User: What chemical problem does this site on the YqgE/AlgH family protein from Desulfuromonas sp. pose for a minibinder?

The target sequence is: MRRSMILTLLLFSLSVPATGQGKLAPRTGTLLVATTQLADTRFQQSVILITRHNRAGTSGLVLNRPLGKLPSDLGGSLQTRPQGIFWGGPVAPLQVRALLLDNQQAAGKVLAEGLHLLNADELNAILHKTPLESGELRTYLGYAGWAPRQLAFEIARGDWLVLPVNAATLQQLNPEQMWRTLAPRSEANWI

The starting binder is: MSERERELAEKLERAQRKLAELMEKNGGNGYDDPEVQKAFREVFKLFFELMRERERERERRRQ

Reply: The site mixes hydrophobic side chains with arginines and exposed loop backbone, so a binder must cover greasy surface without stranding polar groups. Here, binder helix 2 lays F40, F44, F47 and F48 across a patch including target L67, I85, W87, V96 and L141. Helix 1 reaches target L94, and the connecting loop sits by target R42 and R65. Every structure and binding outcome discussed here is computed, not measured.

User: What happens when the binder takes the swaps Y31W and F47E?

Reply: The design is predicted to bind far worse. Loop residue Y31 lies against target R65, P66, L67 and W87 and hydrogen-bonds to the P66 backbone, while F47 covers target V96 and A120. The variant has no reliable placement, so its contacts are unknown. Losing the hydroxyl or putting a charge on a nonpolar patch could each be costly.

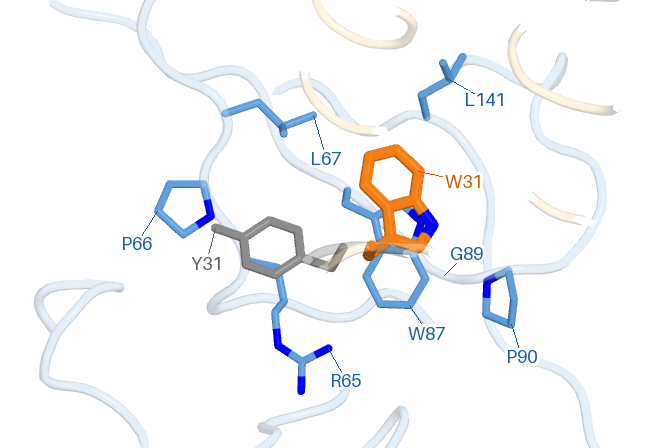
Y31W near target P66, L67 and W87, with the variant laid onto the earlier pose, the old side chain gray, the new orange and target residues blue. Each close-up shows one of several predicted models, with close polar atoms joined by dashes; the description keeps to bonds found in a majority of the models.

User: And R41N, F44I and R58K?

Reply: The modelled interface deteriorates sharply, again leaving no trustworthy pose. Binder R41 originally hydrogen-bonds to the target L67 backbone, F44 nestles among target L67, I85 and T139 to L141, and R58 only grazes target N124. Asparagine may be too short and isoleucine the wrong shape, but their effects cannot be separated.

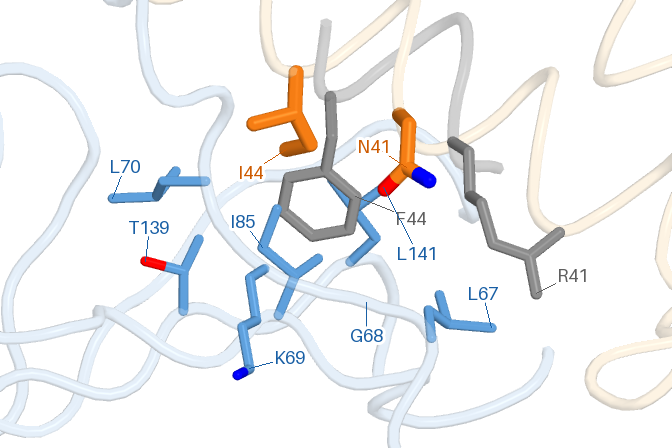
F44I and R41N beside target L67, I85 and L141.

User: What about E10R with Q37K?

Reply: This pair is predicted to weaken binding. Binder position 10 stays off the target, and K37 leans on target L67 just as Q37 does, so the contacts don't explain it. Both swaps add positive charge, which may be unwelcome near the target's arginines.

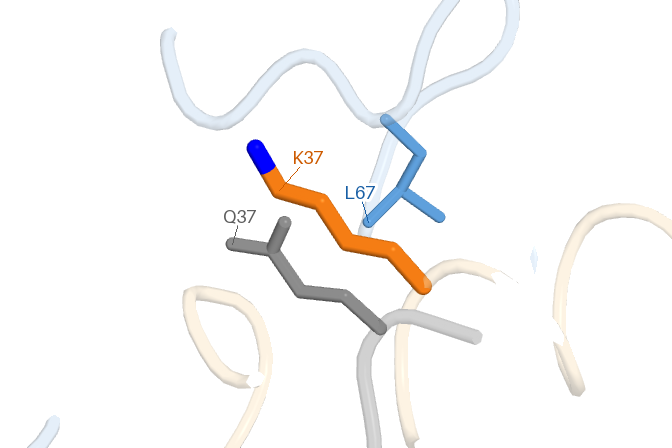
Q37K next to target L67.

User: How do N29D, E49L and R52E fare?

Reply: They are predicted to improve binding, and all are carried forward. Binder D29 keeps the contact with target R42, reaches W87 and forms a salt bridge with R65. On helix 2, two previously unengaged positions join in: L49 meets target L74, and E52 hydrogen-bonds to the backbone of target G76 and S77. A carboxylate suits exposed backbone NH groups, though any of the swaps could contribute.

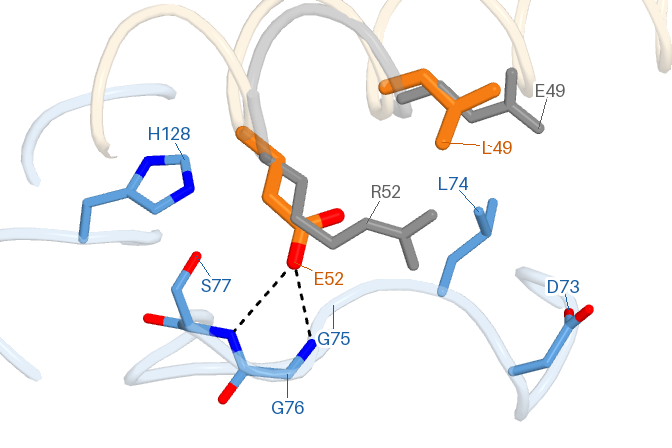
R52E and E49L along the target loop from D73 to S77.

User: What do Q16E and A20L do in helix 1?

Reply: The modelled interface improves, making this the best design so far. Binder E16 still touches target L94 but loses glutamine's hydrogen bond to its backbone. L20 reaches target P93 and L94, which alanine does not, and that added nonpolar cover plausibly outweighs the lost bond.

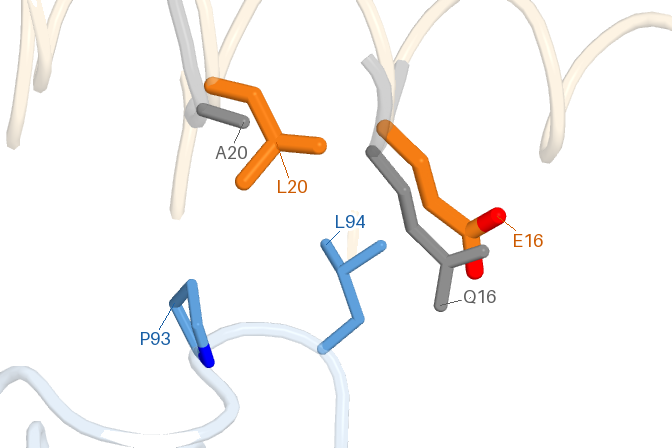
Q16E and A20L facing target P93 and L94.

User: Suppose that design takes E16P, Q37M and E52M.

Reply: It is predicted to bind much worse. Binder M52 stays against target G75 but loses the hydrogen bonds to G76 and S77, and M37 only skims target P66 and L67. P16 still touches target L94, yet proline can distort a helix, perhaps explaining why binder L20 slips off that residue.

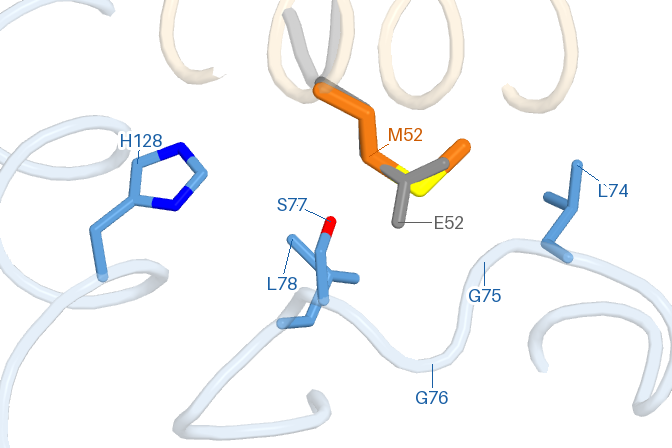
E52M by target G75, G76 and S77.

User: What about L19F and R58V?

Reply: Together they are predicted to impair binding. Binder F19 rests on target P93 and L94, which leucine merely brushes, while V58 loses a faint contact with target N124. The contacts offer no clear reason for the decline.

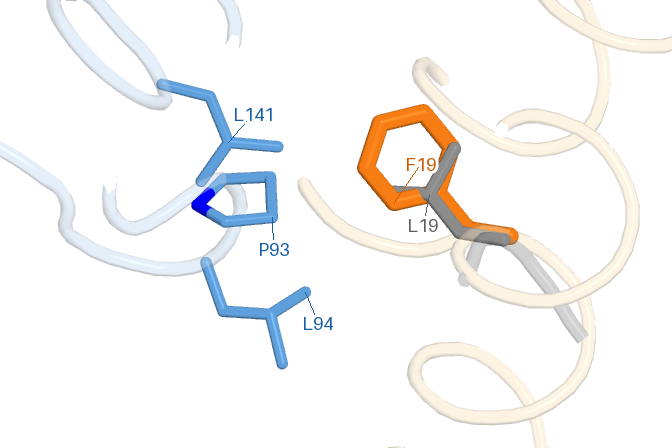
L19F near target P93, L94 and L141.

User: And R14E, M23I and E52D?

Reply: These are predicted to strengthen binding, so the best design so far now includes them. The shorter binder D52 keeps the hydrogen bonds to target G76 and S77 and sits against S77 instead of G75, possibly with less flexibility to lose. I23 retains methionine's contact with target P93. Position 14 remains off the target, though its charge reversal may also matter.

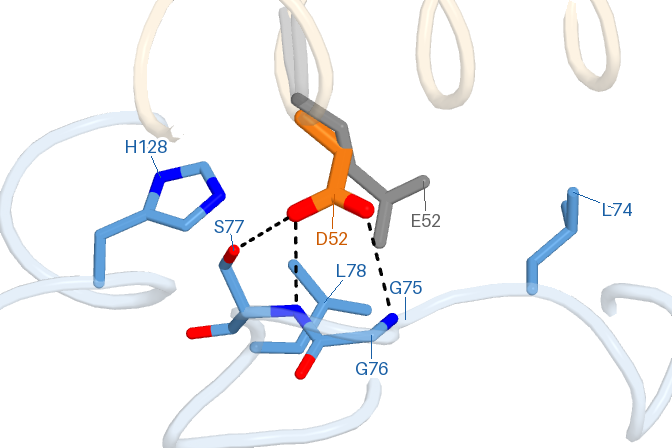
E52D beside target G76 and S77.

User: How does it respond to L20A, F44Y and R56K?

Reply: The modelled interface deteriorates greatly. Binder A20 no longer reaches target L94, and K56 loses a marginal touch on target G76 and S77. Y44 keeps target I85, T139 and L141 but gives up L67 and Y140. Its hydroxyl may be hard to bury there, although the lost leucine is another suspect.

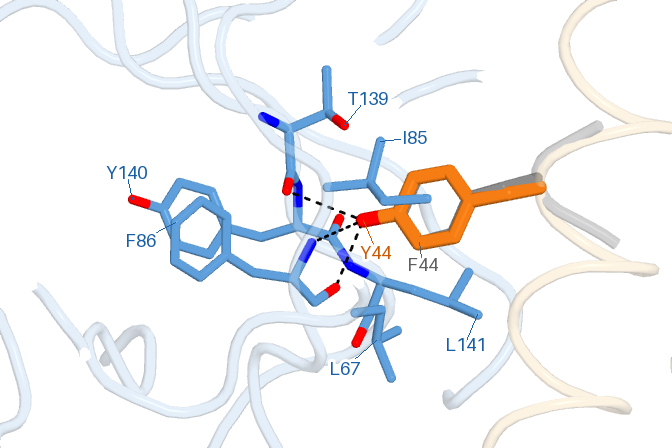
F44Y among target I85, T139 and L141.

User: What about V43Y, F44W and E55H?

Reply: This combination is predicted to be harmful. Binder Y43 adds target L94 to its L141 contact, W44 trades target L67 for V96, and H55 meets target H128 as glutamate does. Binder F40 also leaves target P93, suggesting that the bulkier neighbors disturb the fit.

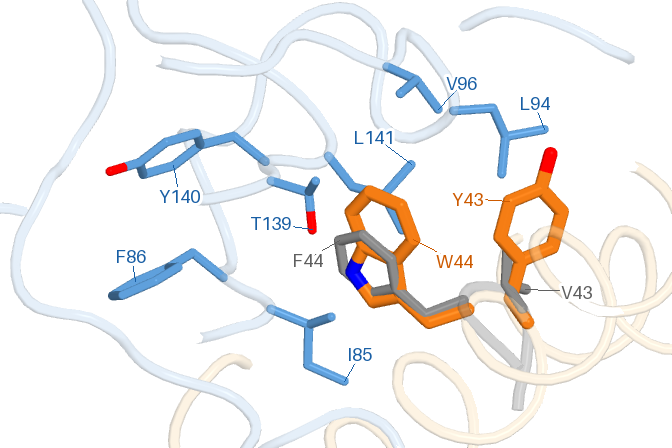
F44W and V43Y near target L94, V96 and L141.

User: What follows from K38E, F40A and K45Y?

Reply: Predicted binding is essentially unchanged, and the swaps are not kept. Binder A40 still touches target L67 and W87 but loses P93 and L141. Y45 adds target P71 to lysine's L74 contact, and position 38 stays clear of the target. Binder I23 now meets target W87, perhaps making up for the missing ring.

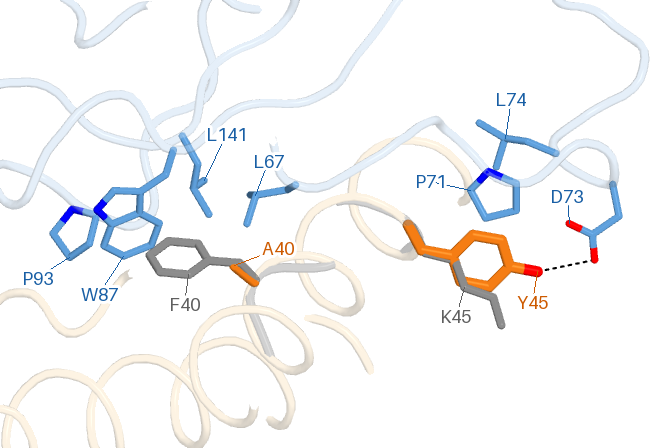
F40A and K45Y with target L67, P71, L74 and W87.

User: And E13A, F40A and F44L?

Reply: They are predicted to be harmless, but bring no gain and are not adopted. Binder position 13 is away from the interface, and A40 again keeps target L67 and W87. L44 holds target I85 and L141 and gains V96, while losing L67, T139 and Y140. Apparently neither position strictly needs an aromatic ring.

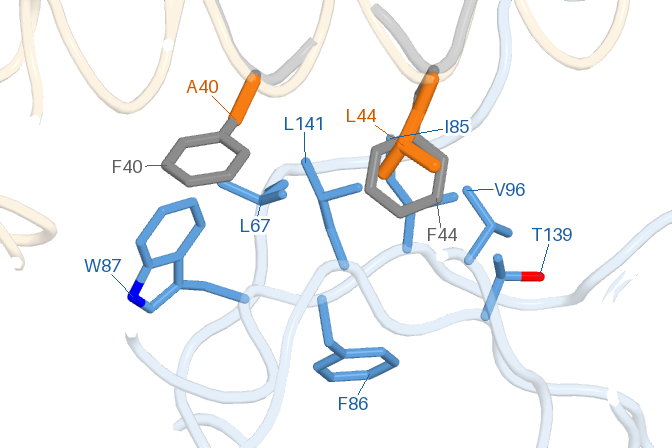
F44L and F40A amid target L67, I85, W87 and L141.

User: What happens with E16I, F40M and E55A?

Reply: They are predicted to weaken binding severely, and the binder shifts on the target. Its I16 moves from target L94 to L141, M40 abandons phenylalanine's partners for target G68, and A55 loses target H128, only brushing N124. Helix 1 now meets target L67, so the new hydrophobic surface may encourage a different arrangement.

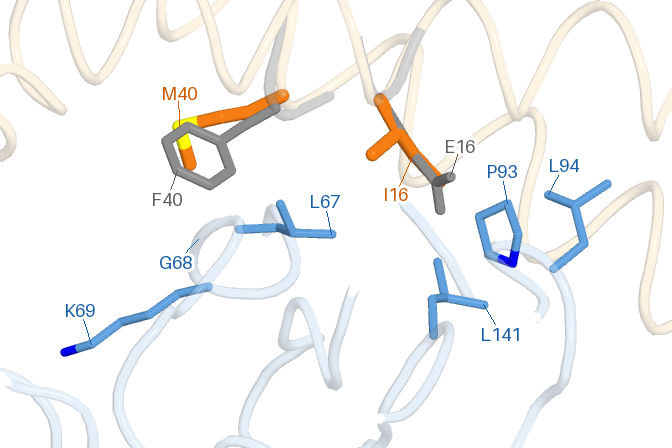
F40M and E16I near target G68 and L141, with the old binder laid onto the new pose.

User: What about L19N, L20V and F40L?

Reply: The result is predicted to bind worse. Binder N19 hardly reaches target P93, V20 trades target L94 for P93, and L40 keeps only target L67 and W87. Since alanine at 40 is tolerated with those same partners, the helix 1 swaps may be the larger problem.

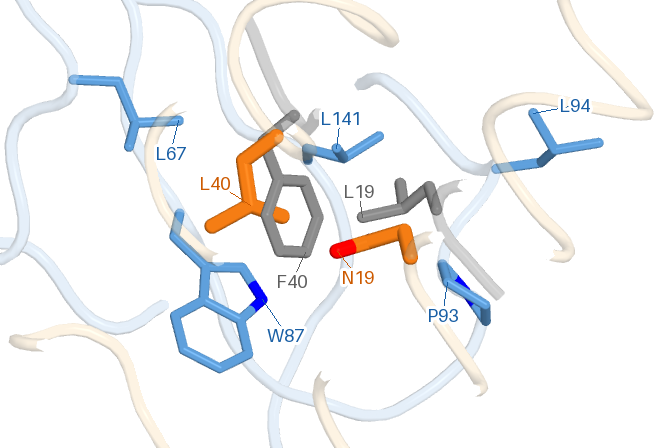
F40L and L19N with target L67, W87 and P93.

User: And F40L alongside E16Y and L19D?

Reply: Here the modelled interface deteriorates. Binder Y16 spreads from target L94 onto P93, D19 loses its slight contact, and L40 keeps target L67, W87 and L141 but not P93. Binder L20 moves off target L94 and I23 off P93, so helix 1 may be less well seated.

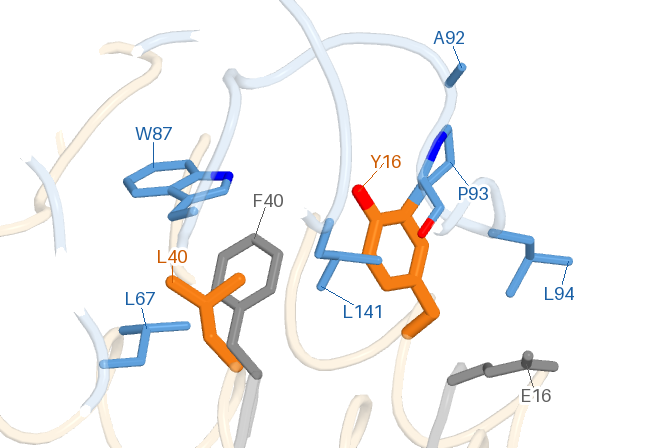
F40L and E16Y near target W87, P93 and L94.

User: How do L19Y, M51S and E55G fare?

Reply: The design is predicted to bind about as well, and the swaps are left behind. Binder Y19 gains firm contact with target P93, L94 and L141. S51 replaces methionine's packing against target N124 and H128 with hydrogen bonds, while G55 retains just a trace of the H128 contact. Gains and losses may cancel.

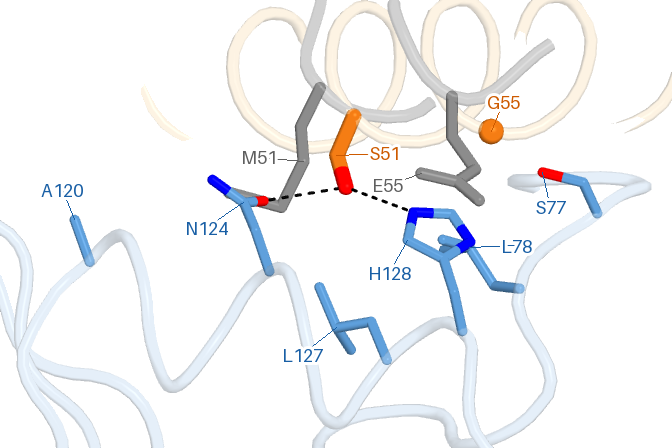
M51S and E55G beside target N124 and H128.

User: What do L19K and Q37N do?

Reply: They are predicted to impair binding substantially. Binder K19 touches target P93 and L141 and hydrogen-bonds to the P93 backbone, but binder I23 and F40 both lose that proline. The shorter N37 scarcely reaches target L67. A new hydrogen bond may not repay a charge near nonpolar surface and looser packing.

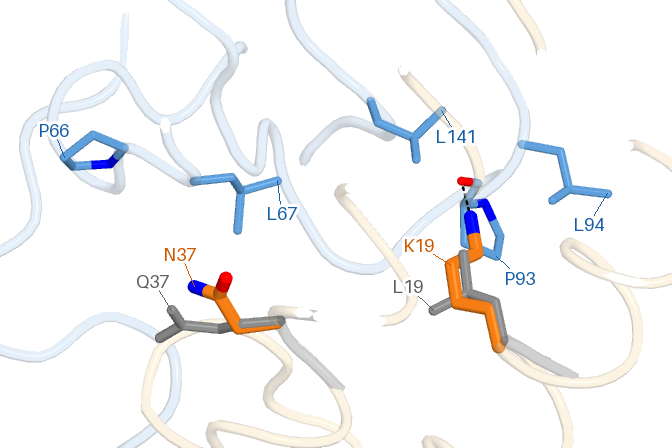
L19K and Q37N near target L67, P93 and L141.

User: And E16I, D29H and D52I?

Reply: Predicted binding is far worse. Binder I52 touches target L78 but forfeits the hydrogen bonds to G76 and S77. H29 stays by target R42, without the negative charge or the W87 contact. I16 remains on target L94 while binder L20 loses it. Removing these carboxylates probably costs both hydrogen bonding and charge complementarity.

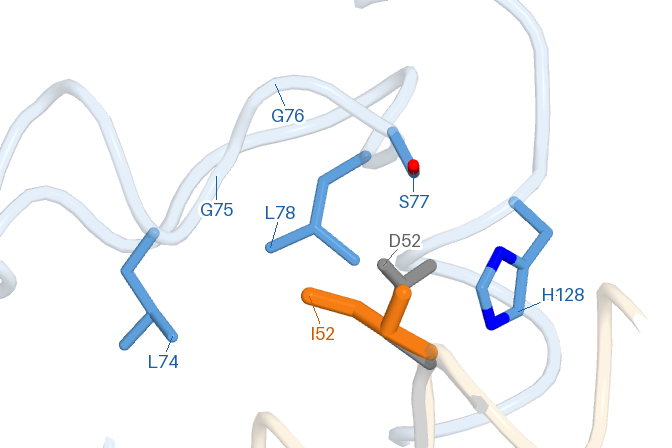
D52I by target G76, S77 and L78.

User: Which design comes out best overall?

Reply: The one carrying R14E, Q16E, A20L, M23I, N29D, E49L and R52D, which is predicted to bind far better than the start, with a confidently modelled interface.

Its sequence is: MSERERELAEKLEEAERKLLELIEKNGGDGYDDPEVQKAFREVFKLFFLLMDERERERERRRQ

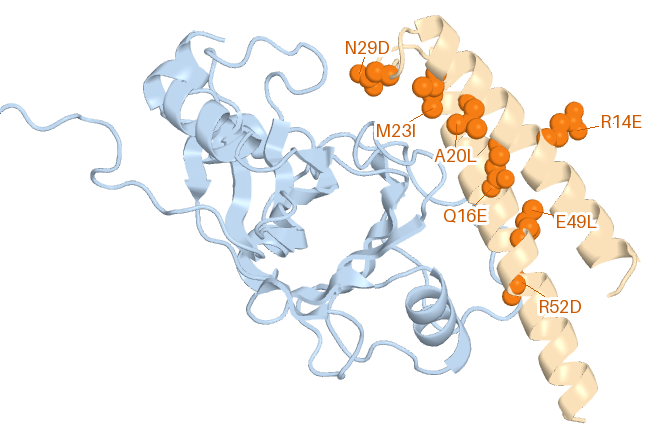
The final complex, with the target pale blue, the binder pale orange and side chains that differ from the start as orange spheres.

User: What does this target want from a binder?

Reply: The predictions favor a nonpolar center with polar anchors at its edges, though grouped swaps leave individual roles uncertain. Binder F44, F47 and F48 cover the patch around target I85, V96, T139 and L141. Leucine is tolerated at 44 and alanine at 40. Binder L20 and I23 cover target L94 and P93, and L49 covers target L74.

At the edges, the predictions favor a carboxylate at binder 52 for the target G76 and S77 backbone, D29 near target R42, E16 beside target L94, Y31 bonding to the target P66 backbone, and Q37 and R41 against target L67.

They argue against hydrophobic replacements at binder 16 or 52, shrinking L20, charges at 19 or 47, replacing Q37, and isoleucine, tyrosine or tryptophan at 44. Extra contact alone, as at binder 19, does not ensure better predicted binding.